The target is the IprA winged helix-turn-helix domain-containing protein from Limnobaculum zhutongyuii.

Target sequence (residues carry no prefix): MDVIAVLSYYHAVFLWRDSYAHTKSSYLVVRHLLLQLNLLPKEKRYSINIAEFIQERTNLSRSYIMKVLSDLKTGGYITLRKGRLIELNHLPAKY

Starting antibody Fv (heavy H: and light L:, each numbered sequentially): VH: QVQLVQSGAELKKPGSSVKVSCKASGYTFTDDAINWVKQAPGQGLEWIGRIAPRGGNTHYNQDFKDKATLTVDKSTNTAYMELSSLRSEDTAVYYCAREYDDRLADWGQGTLVTVSS VL: DIQMTQSPSTLSASVGDRVTITCKASENIDDYLSWYQQKPGKAPKLLIYGASNLQTGVPSRFSGSGSGTDFTLTISSLQPDDFATYYCGQIFIPLTTFGQGTKVEVK

Here is the predicted structure of the unmutated complex.
């Protein structure tokens, strides 16, 4: 036992995380990924397009991601430059 | 069009405080941050801080963190800067400026604050 | 914090001269550099944003260039109205900083 059993286990763990985010708040998924981005050194972080980073790791639509980022920017919670995370201040616990 | 109108000149004694207002018009107030800039007599521009009106979030120059407090009143489209424990080196013209996208596009007329005994 | 070093501090020039002012950032700010003009008793006026974009209503004799850390403001043919103090400022991070200023005065 075998690559299929291991992959099935990780698939189930992923579905639990994804289901939790879907049923609780899609915002909390975006928030978590922004916090992960903020842990990177700024040179690396400045090379990453935020929308692409989130799209690659979630099933969220681009339009939803862009709306959340825009609202966080306008609220002063984050600073964006050409789709890059320049500074993360404090993220609200809920949207 | 876009207009930032600041409160009038202030003559203050050391140890007091002052609150400078900046009333915005011609755009959606909650869309753009308001920055505050100090210019002492004969000196350059020194950034104090900024406030994003929608969330009330602030950023401060470290040199002003214990001196300036930035607030907004969204119902009147007005930003405020309060300077505490005034000293003679606080004598300056203070500007508010609208941060449009990635530029300080619109500036208030300035408010002279004079601190003298 | 990102320091902005502007030079020269003072520049004497005549009408018709080509004037060049430089600004250096202590770290990469891409093209998030603005140039401002200020006359005595007046608020600063935005001239250039994004290093090279001319603000609406600004004469075409003004131009900006550069990216990363080294930036230049050029006045191709100085006019009487251009005697003023000029500042660069970065808005790349939410802790804005200005250069020390360059006073352009009559020779």
């Amino acid at each position: 036992m075998d690559v299929i059993a291991v992959l099935s286990y990780y698939h189930a763990v992923f579905l639990w995380r994804d289901s939790y985010a879907h049923t609780k708040s899609s915002y909390l998924v975006v928030r978590h990924l922004l916090l992960q981005l903020n842990l990177l050194p700024k040179e690396k972080r400045y090379s990453i397009n935020i929308a692409e980073f989130i799209q690659e790791r979630t099933n969220l639509s681009r339009s939803y991601i862009m709306k959340v980022l825009s609202d966080l920017k306008t609220g002063g919670y984050i600073t964006l430059r050409k789709g890059r995370l320049i500074e993360l201040n404090h993220l609200p616990a809920k949207y | 069009q876009v207009q930032l109108v600041q409160s009038g000149a202030e003559l203050k004694k050391p140890g007091s405080s002052v609150k400078v207002s900046c009333k915005a018009s011609g755009y959606t107030f909650t869309d753009d941050a308001i920055n505050w800039v100090k210019q002492a007599p004969g000196q350059g521009l020194e950034w104090i801080g900024r406030i994003a009106p929608r969330g009330g979030n602030t950023h401060y120059n470290q040199d002003f963190k214990d001196k300036a407090t930035l607030t907004v009143d969204k119902s009147t489209n007005t930003a405020y800067m309060e300077l505490s424990s005034l000293r003679s080196e606080d004598t300056a013209v203070y500007y508010c400026a609208r941060e449009y996208d990635d530029r300080l596009a619109d500036w208030g007329q300035g408010t002279l604050v004079t601190v003298s005994s | 914090d990102i320091q902005m070093t502007q030079s020269p501090s003072t520049l004497s020039a005549s009408v018709g001269d080509r004037v060049t002012i430089t600004c250096k950032a202590s770290e990469n700010i891409d093209d998030y550099l603005s140039w401002y003009q200020q006359k005595p008793g007046k608020a600063p006026k935005l001239l250039i944003y994004g290093a090279s974009n001319l603000q609406t209503g600004v004469p075409s004799r003004f131009s900006g260039s550069g990216s990363g850390t080294d930036f230049t403001l050029t006045i191709s043919s100085l006019q009487p109205d251009d005697f003023a103090t000029y500042y660069c400022g970065q808005i790349f991070i939410p802790l804005t900083t200005f250069g020390q200023g360059t006073k352009v005065e009559v020779k």

All structures and binding outcomes here come from a model, and none has been measured.

## Variant 1

H:R54K leaves predicted binding essentially unchanged. In CDR-H2, H:Arg54 rests against Thr74 and Gly75 on a target helix. Lysine keeps those contacts and adds a salt bridge to Asp71, but the extra pairing brings no clear benefit. The starting design remains the incumbent.

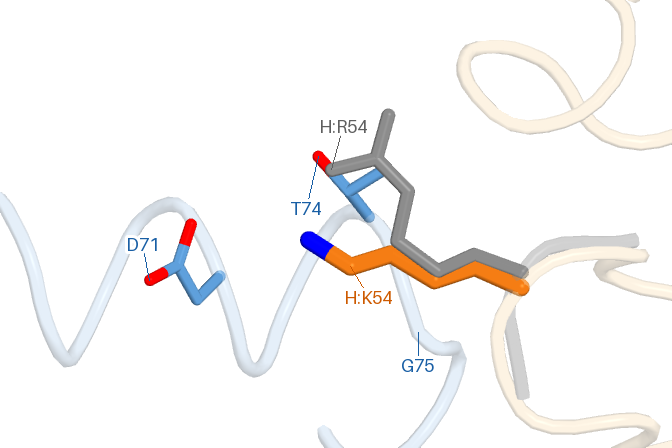
H:R54K beside Asp71, Thr74 and Gly75, with the old side chain gray, the new one orange and target residues blue. Dashes in these pictures mark polar contacts in a single prediction; the discussion ignores those that don't recur across predictions.

## Variant 2

H:A52T/L:Y32E gives a large predicted loss, and the model cannot place the antibody reliably. H:Ala52 only grazes Thr74, Gly75 and Gly76, whereas L:Tyr32 in CDR-L1 lies against Arg81 and Lys82 and hydrogen-bonds to the Lys82 backbone. Glutamate complements their charge but lacks the ring's packing surface. That is a plausible cause, though the threonine could also contribute.

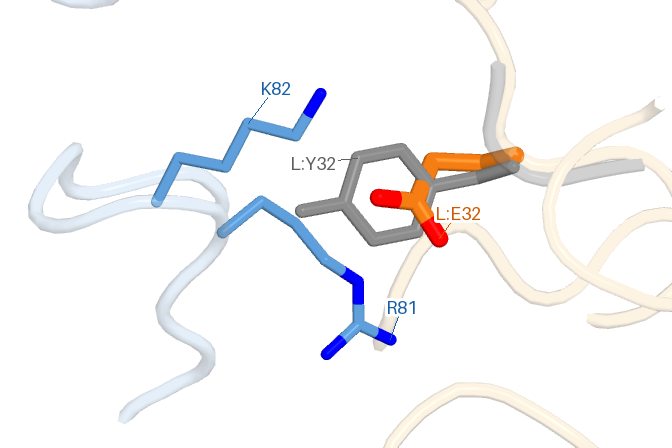
L:Y32E near Arg81 and Lys82, overlaid on the earlier design's pose.

## Variant 3

H:R54K/H:D102E is predicted to boost binding and becomes the incumbent. In CDR-H3, H:Asp102 has no consistent target contact. Glutamate, one methylene longer, forms salt bridges with Lys73 and Arg81 and also leans on Arg81. H:Lys54 again pairs with Asp71, and L:Asp30 picks up Lys82. Since H:R54K alone is neutral, the gain probably comes from the glutamate's reach, by itself or together with the lysine.

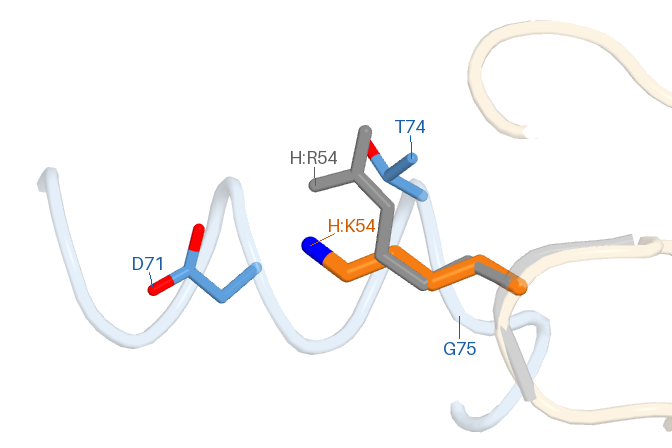
H:R54K with Asp71, Thr74 and Gly75.

## Variant 4

L:P94Y is far inferior by the score, with no trustworthy binding geometry. L:Pro94 in CDR-L3 sits against the strand residues Thr79 and Glu87. Tyrosine may be too bulky here, and losing proline may also loosen the loop.

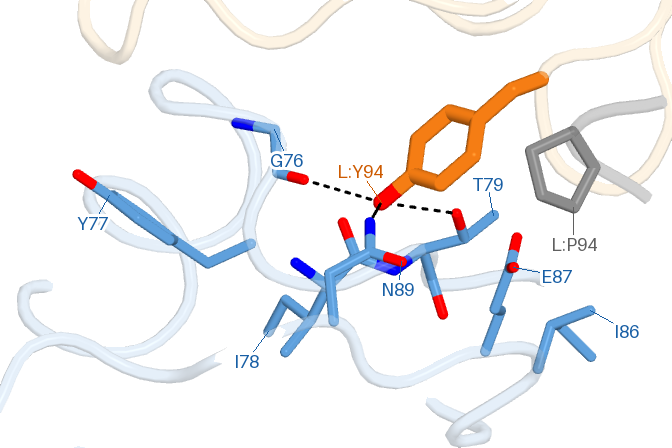
L:P94Y and surrounding target residues, including Thr79, Ile86 and Glu87.

## Variant 5

L:Y32E/L:I91H produces a large predicted loss, and the complex no longer models confidently. The tyrosine ring is again removed, this time along with the side chain of L:Ile91, whose backbone hydrogen-bonds to Arg81. Two losses sharing L:Y32E cast suspicion on it, but neither isolates it.

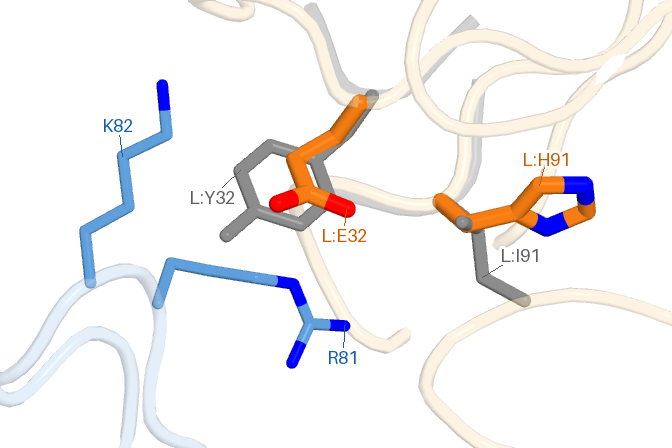
L:Y32E/L:I91H next to Arg81 and Lys82.

## Variant 6

H:D31L ties with the incumbent by the score and is not kept. Aspartate and leucine at this CDR-H1 position both merely brush Thr74, which probably explains why exchanging charge for hydrophobicity matters so little.

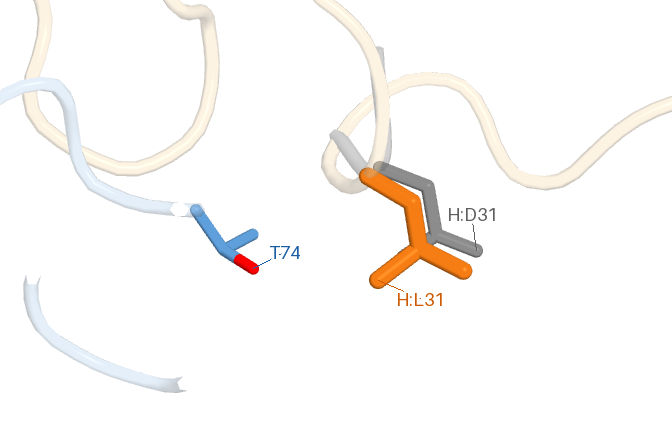
H:D31L near Thr74.

## Variant 7

L:F92E is predicted to diminish binding sharply, leaving no dependable pose. L:Phe92 in CDR-L3 nestles against Tyr46, Arg81 and Ile86, while its backbone hydrogen-bonds to Arg81. Despite the arginine's charge, this patch appears to need a hydrophobic ring, which a carboxylate cannot replace.

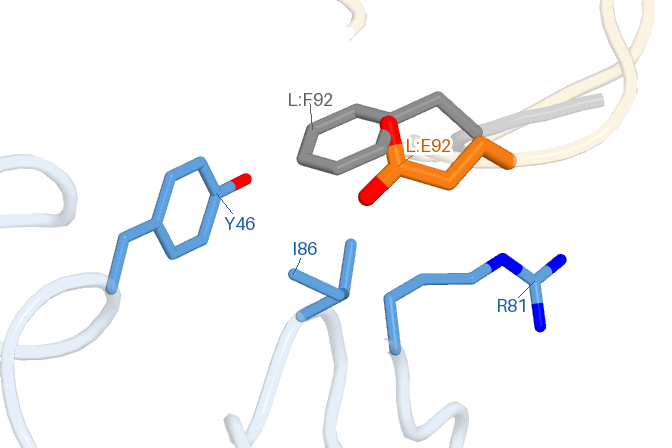
L:F92E with Tyr46, Arg81 and Ile86, superimposed on the earlier design's pose.

## Variant 8

H:T58I/L:Y32W brings a large predicted loss and an unresolved binding mode. H:Thr58 has only a glancing contact with Asn89. Tryptophan keeps an aromatic ring at L:32, but it is larger and lacks tyrosine's hydroxyl, so it may fit poorly against Arg81 and Lys82. The two mutations' effects cannot be separated.

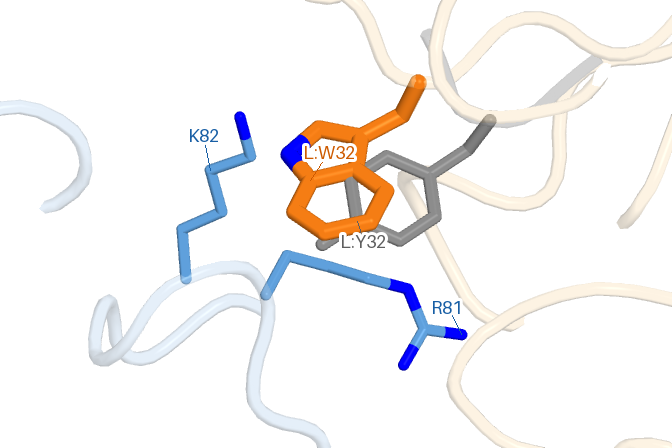
L:Y32W beside Arg81 and Lys82.

## Variant 9

H:A52N/L:I91D is inferior by the score. H:Asn52 presses on Gly75 and Gly76, which alanine hardly reaches, and L:Asp91 retains the backbone hydrogen bond to Arg81. Meanwhile, H:Asn57 loses its packing on Tyr77, and L:Asp30 switches from Lys82 to Arg84. The larger residue may displace CDR-H2, though the new charge at L:91 could also be responsible.

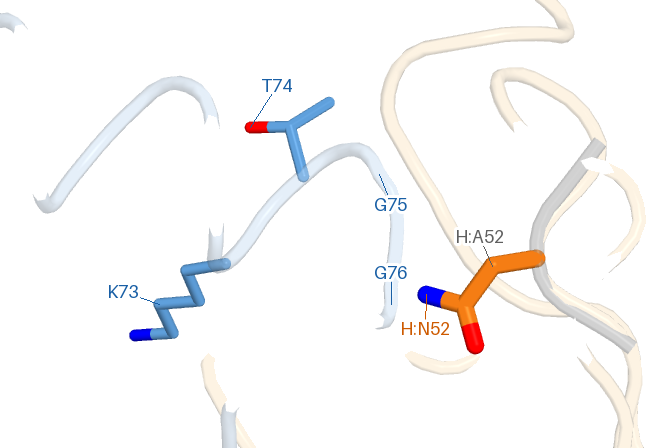
H:A52N alongside target residues Lys73 through Gly76.

## Variant 10

With L:P94K comes another large predicted loss, and no credible docked arrangement. Lysine could in principle pair with Glu87, but it gives up proline's compact fit against that residue and Thr79. Two chemically different replacements now fare badly, suggesting that proline's shape or rigidity matters.

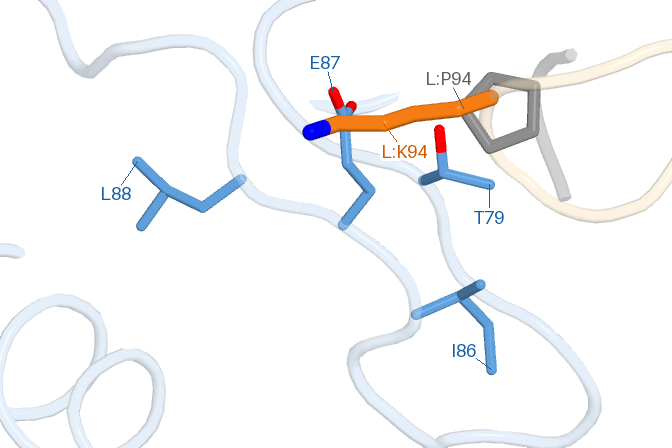
L:P94K near Thr79, Ile86 and Glu87, placed on the earlier design's pose.

## Variant 11

L:I91Y/L:I93F is far inferior by the score. L:Tyr91 preserves the backbone bond to Arg81. L:Phe93 only skims Tyr46, Arg81 and Ile86, much as isoleucine skims Tyr46 and Ile86 in the incumbent, and H:Glu102 gains packing on Lys73. These contacts do not explain the loss, although two added rings might strain CDR-L3.

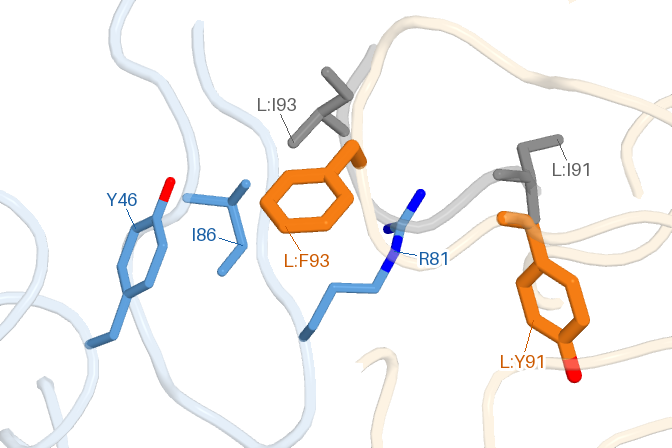
L:I91Y/L:I93F with Tyr46, Arg81 and Ile86.

## Variant 12

L:I93T yields a predicted gain and joins the incumbent. Isoleucine's faint contacts with Tyr46 and Ile86 give way to equally faint ones with Arg81 and Ile86, and the L:Asp30 salt bridge to Lys82 disappears. The contacts offer no clear reason for the gain, but a smaller polar residue may suit a position that does so little packing.

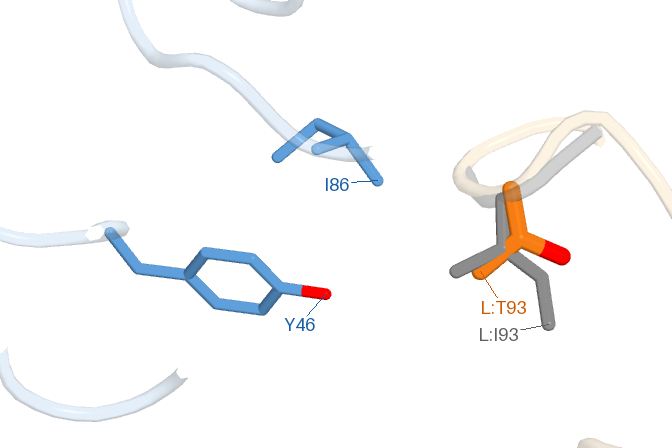
L:I93T near Tyr46 and Ile86.

## Variant 13

H:N57L is predicted to diminish binding greatly. H:Asn57 in CDR-H2 hydrogen-bonds to the Gly75 backbone and lies against Gly76 and Tyr77 in the following loop. Leucine keeps the packing and adds Asn89, but cannot make the hydrogen bond. That polar link seems to be worth more than additional hydrophobic contact.

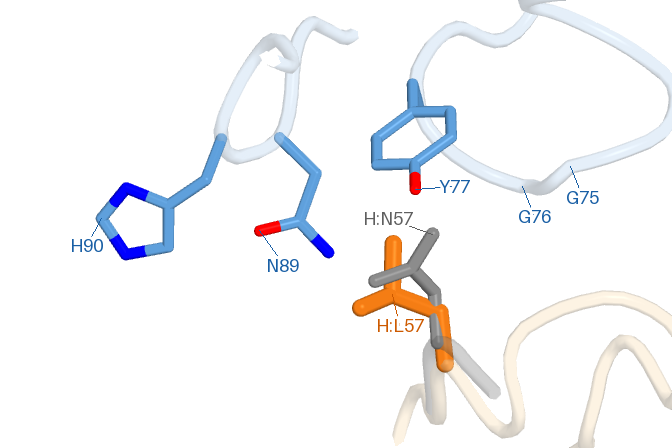
H:N57L among Gly75, Gly76, Tyr77, Asn89 and His90.

## Variant 14

H:G55Y/H:H59D results in a predicted loss. H:Tyr55 settles on Gly75 and Tyr77, which glycine scarcely meets. H:Asp59 bonds to Asn89, but replaces histidine's hydrogen bond to Glu87 with a close approach of two negative charges. H:Lys54 also loses Asp71, Thr74 and Gly75. New links from H:Arg50 to Thr79 and from L:Asp30 to Arg84 apparently do not compensate, and either mutation could be at fault.

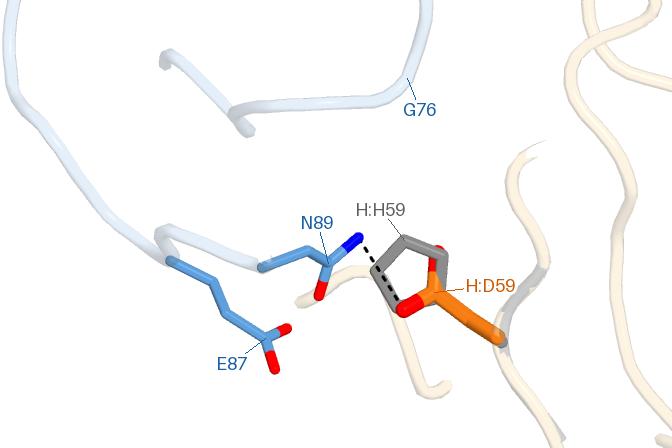
H:H59D with Gly76, Glu87 and Asn89.

## Variant 15

H:H59N/L:F92Y falls below the incumbent by the score. H:Asn59 loses the hydrogen bond to Glu87 and makes only marginal contact with it and Asn89. L:Tyr92 retains phenylalanine's contacts, while L:Asp30 regains Lys82 and L:Thr93 closes on Ile86. The missing Glu87 bond, common to both H:59 replacements, is the likelier cause, but a cost from tyrosine's hydroxyl is not excluded.

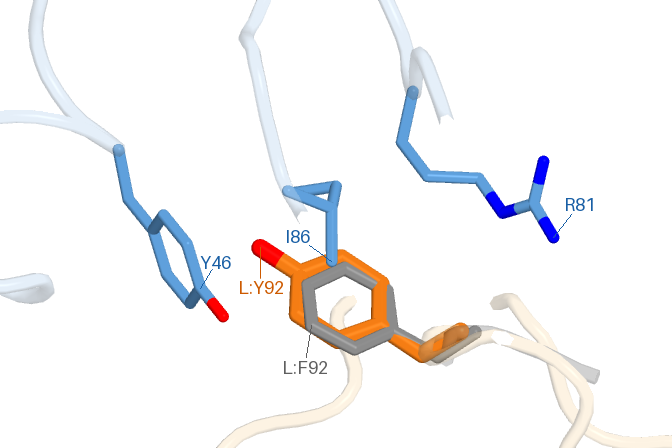
L:F92Y against Tyr46, Arg81 and Ile86.

## Variant 16

H:A52S/L:D30E is predicted to boost binding, and both mutations are kept. Serine, like alanine, just grazes Thr74, Gly75 and Gly76. In CDR-L1, L:Asp30 has no stable partner in the incumbent, whereas glutamate forms a salt bridge with Arg84. The H:Thr58 backbone also gains a hydrogen bond to Asn89. The longer acid is an appealing explanation, but neither mutation is tested alone.

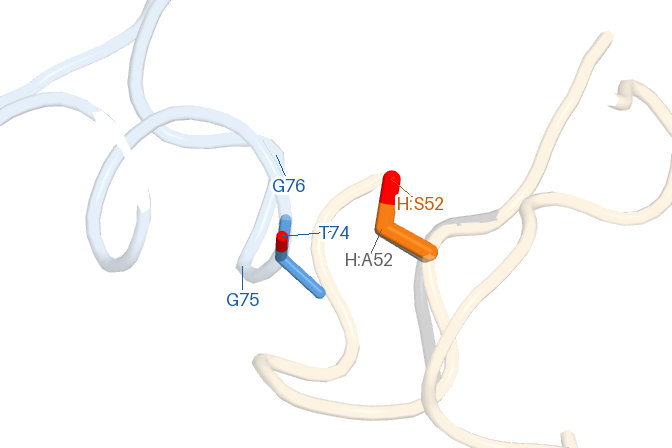
H:A52S beside Thr74, Gly75 and Gly76.

## The resulting design

The best design carries H:A52S/H:R54K/H:D102E/L:D30E/L:I93T. It shows a large predicted gain over the start, with a confidently modelled interface.

Final sequence: VH: QVQLVQSGAELKKPGSSVKVSCKASGYTFTDDAINWVKQAPGQGLEWIGRISPKGGNTHYNQDFKDKATLTVDKSTNTAYMELSSLRSEDTAVYYCAREYDERLADWGQGTLVTVSS VL: DIQMTQSPSTLSASVGDRVTITCKASENIEDYLSWYQQKPGKAPKLLIYGASNLQTGVPSRFSGSGSGTDFTLTISSLQPDDFATYYCGQIFTPLTTFGQGTKVEVK

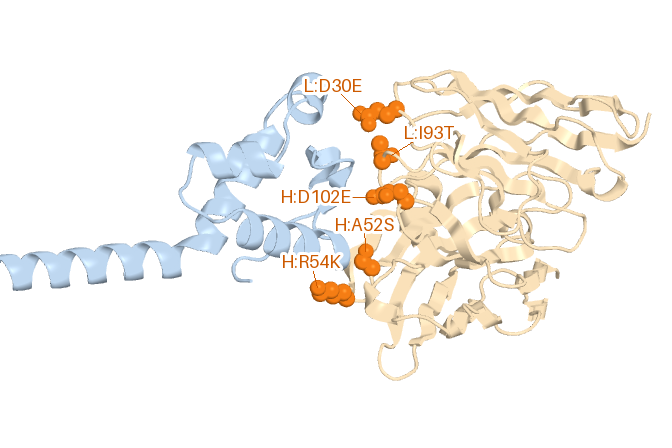
The final complex, with the target pale blue, the binder pale orange and side chains that differ from the start as orange spheres.

## What this target wants

The predictions favor an aromatic and proline core in the light chain: L:Phe92 against Tyr46, Arg81 and Ile86, and L:Pro94 against Thr79 and Glu87. L:Tyr32 on Arg81 and Lys82 probably belongs to this core too, although it is only ever changed alongside another residue.

In CDR-H2, they favor hydrogen-bonding side chains, with H:Asn57 reaching the Gly75 backbone and His90, and H:His59 reaching Glu87. Small residues at H:52 and L:93 are compatible with the best predicted binding.

Around this core, the model prefers acids long enough to reach the target's basic residues. H:Glu102 meets Lys73 and Arg81, and L:Glu30 meets Arg84, supplementing the original pairs of L:Glu27 with Lys42 and L:Asp31 with Lys82. An extra salt bridge does not guarantee a predicted gain, however, as H:Lys54 with Asp71 shows.

The predictions argue against trading the core rings for charges, replacing L:Pro94, or making H:57 hydrophobic. More tentatively, they also disfavor added bulk at L:91 and L:93 and an acid facing Glu87.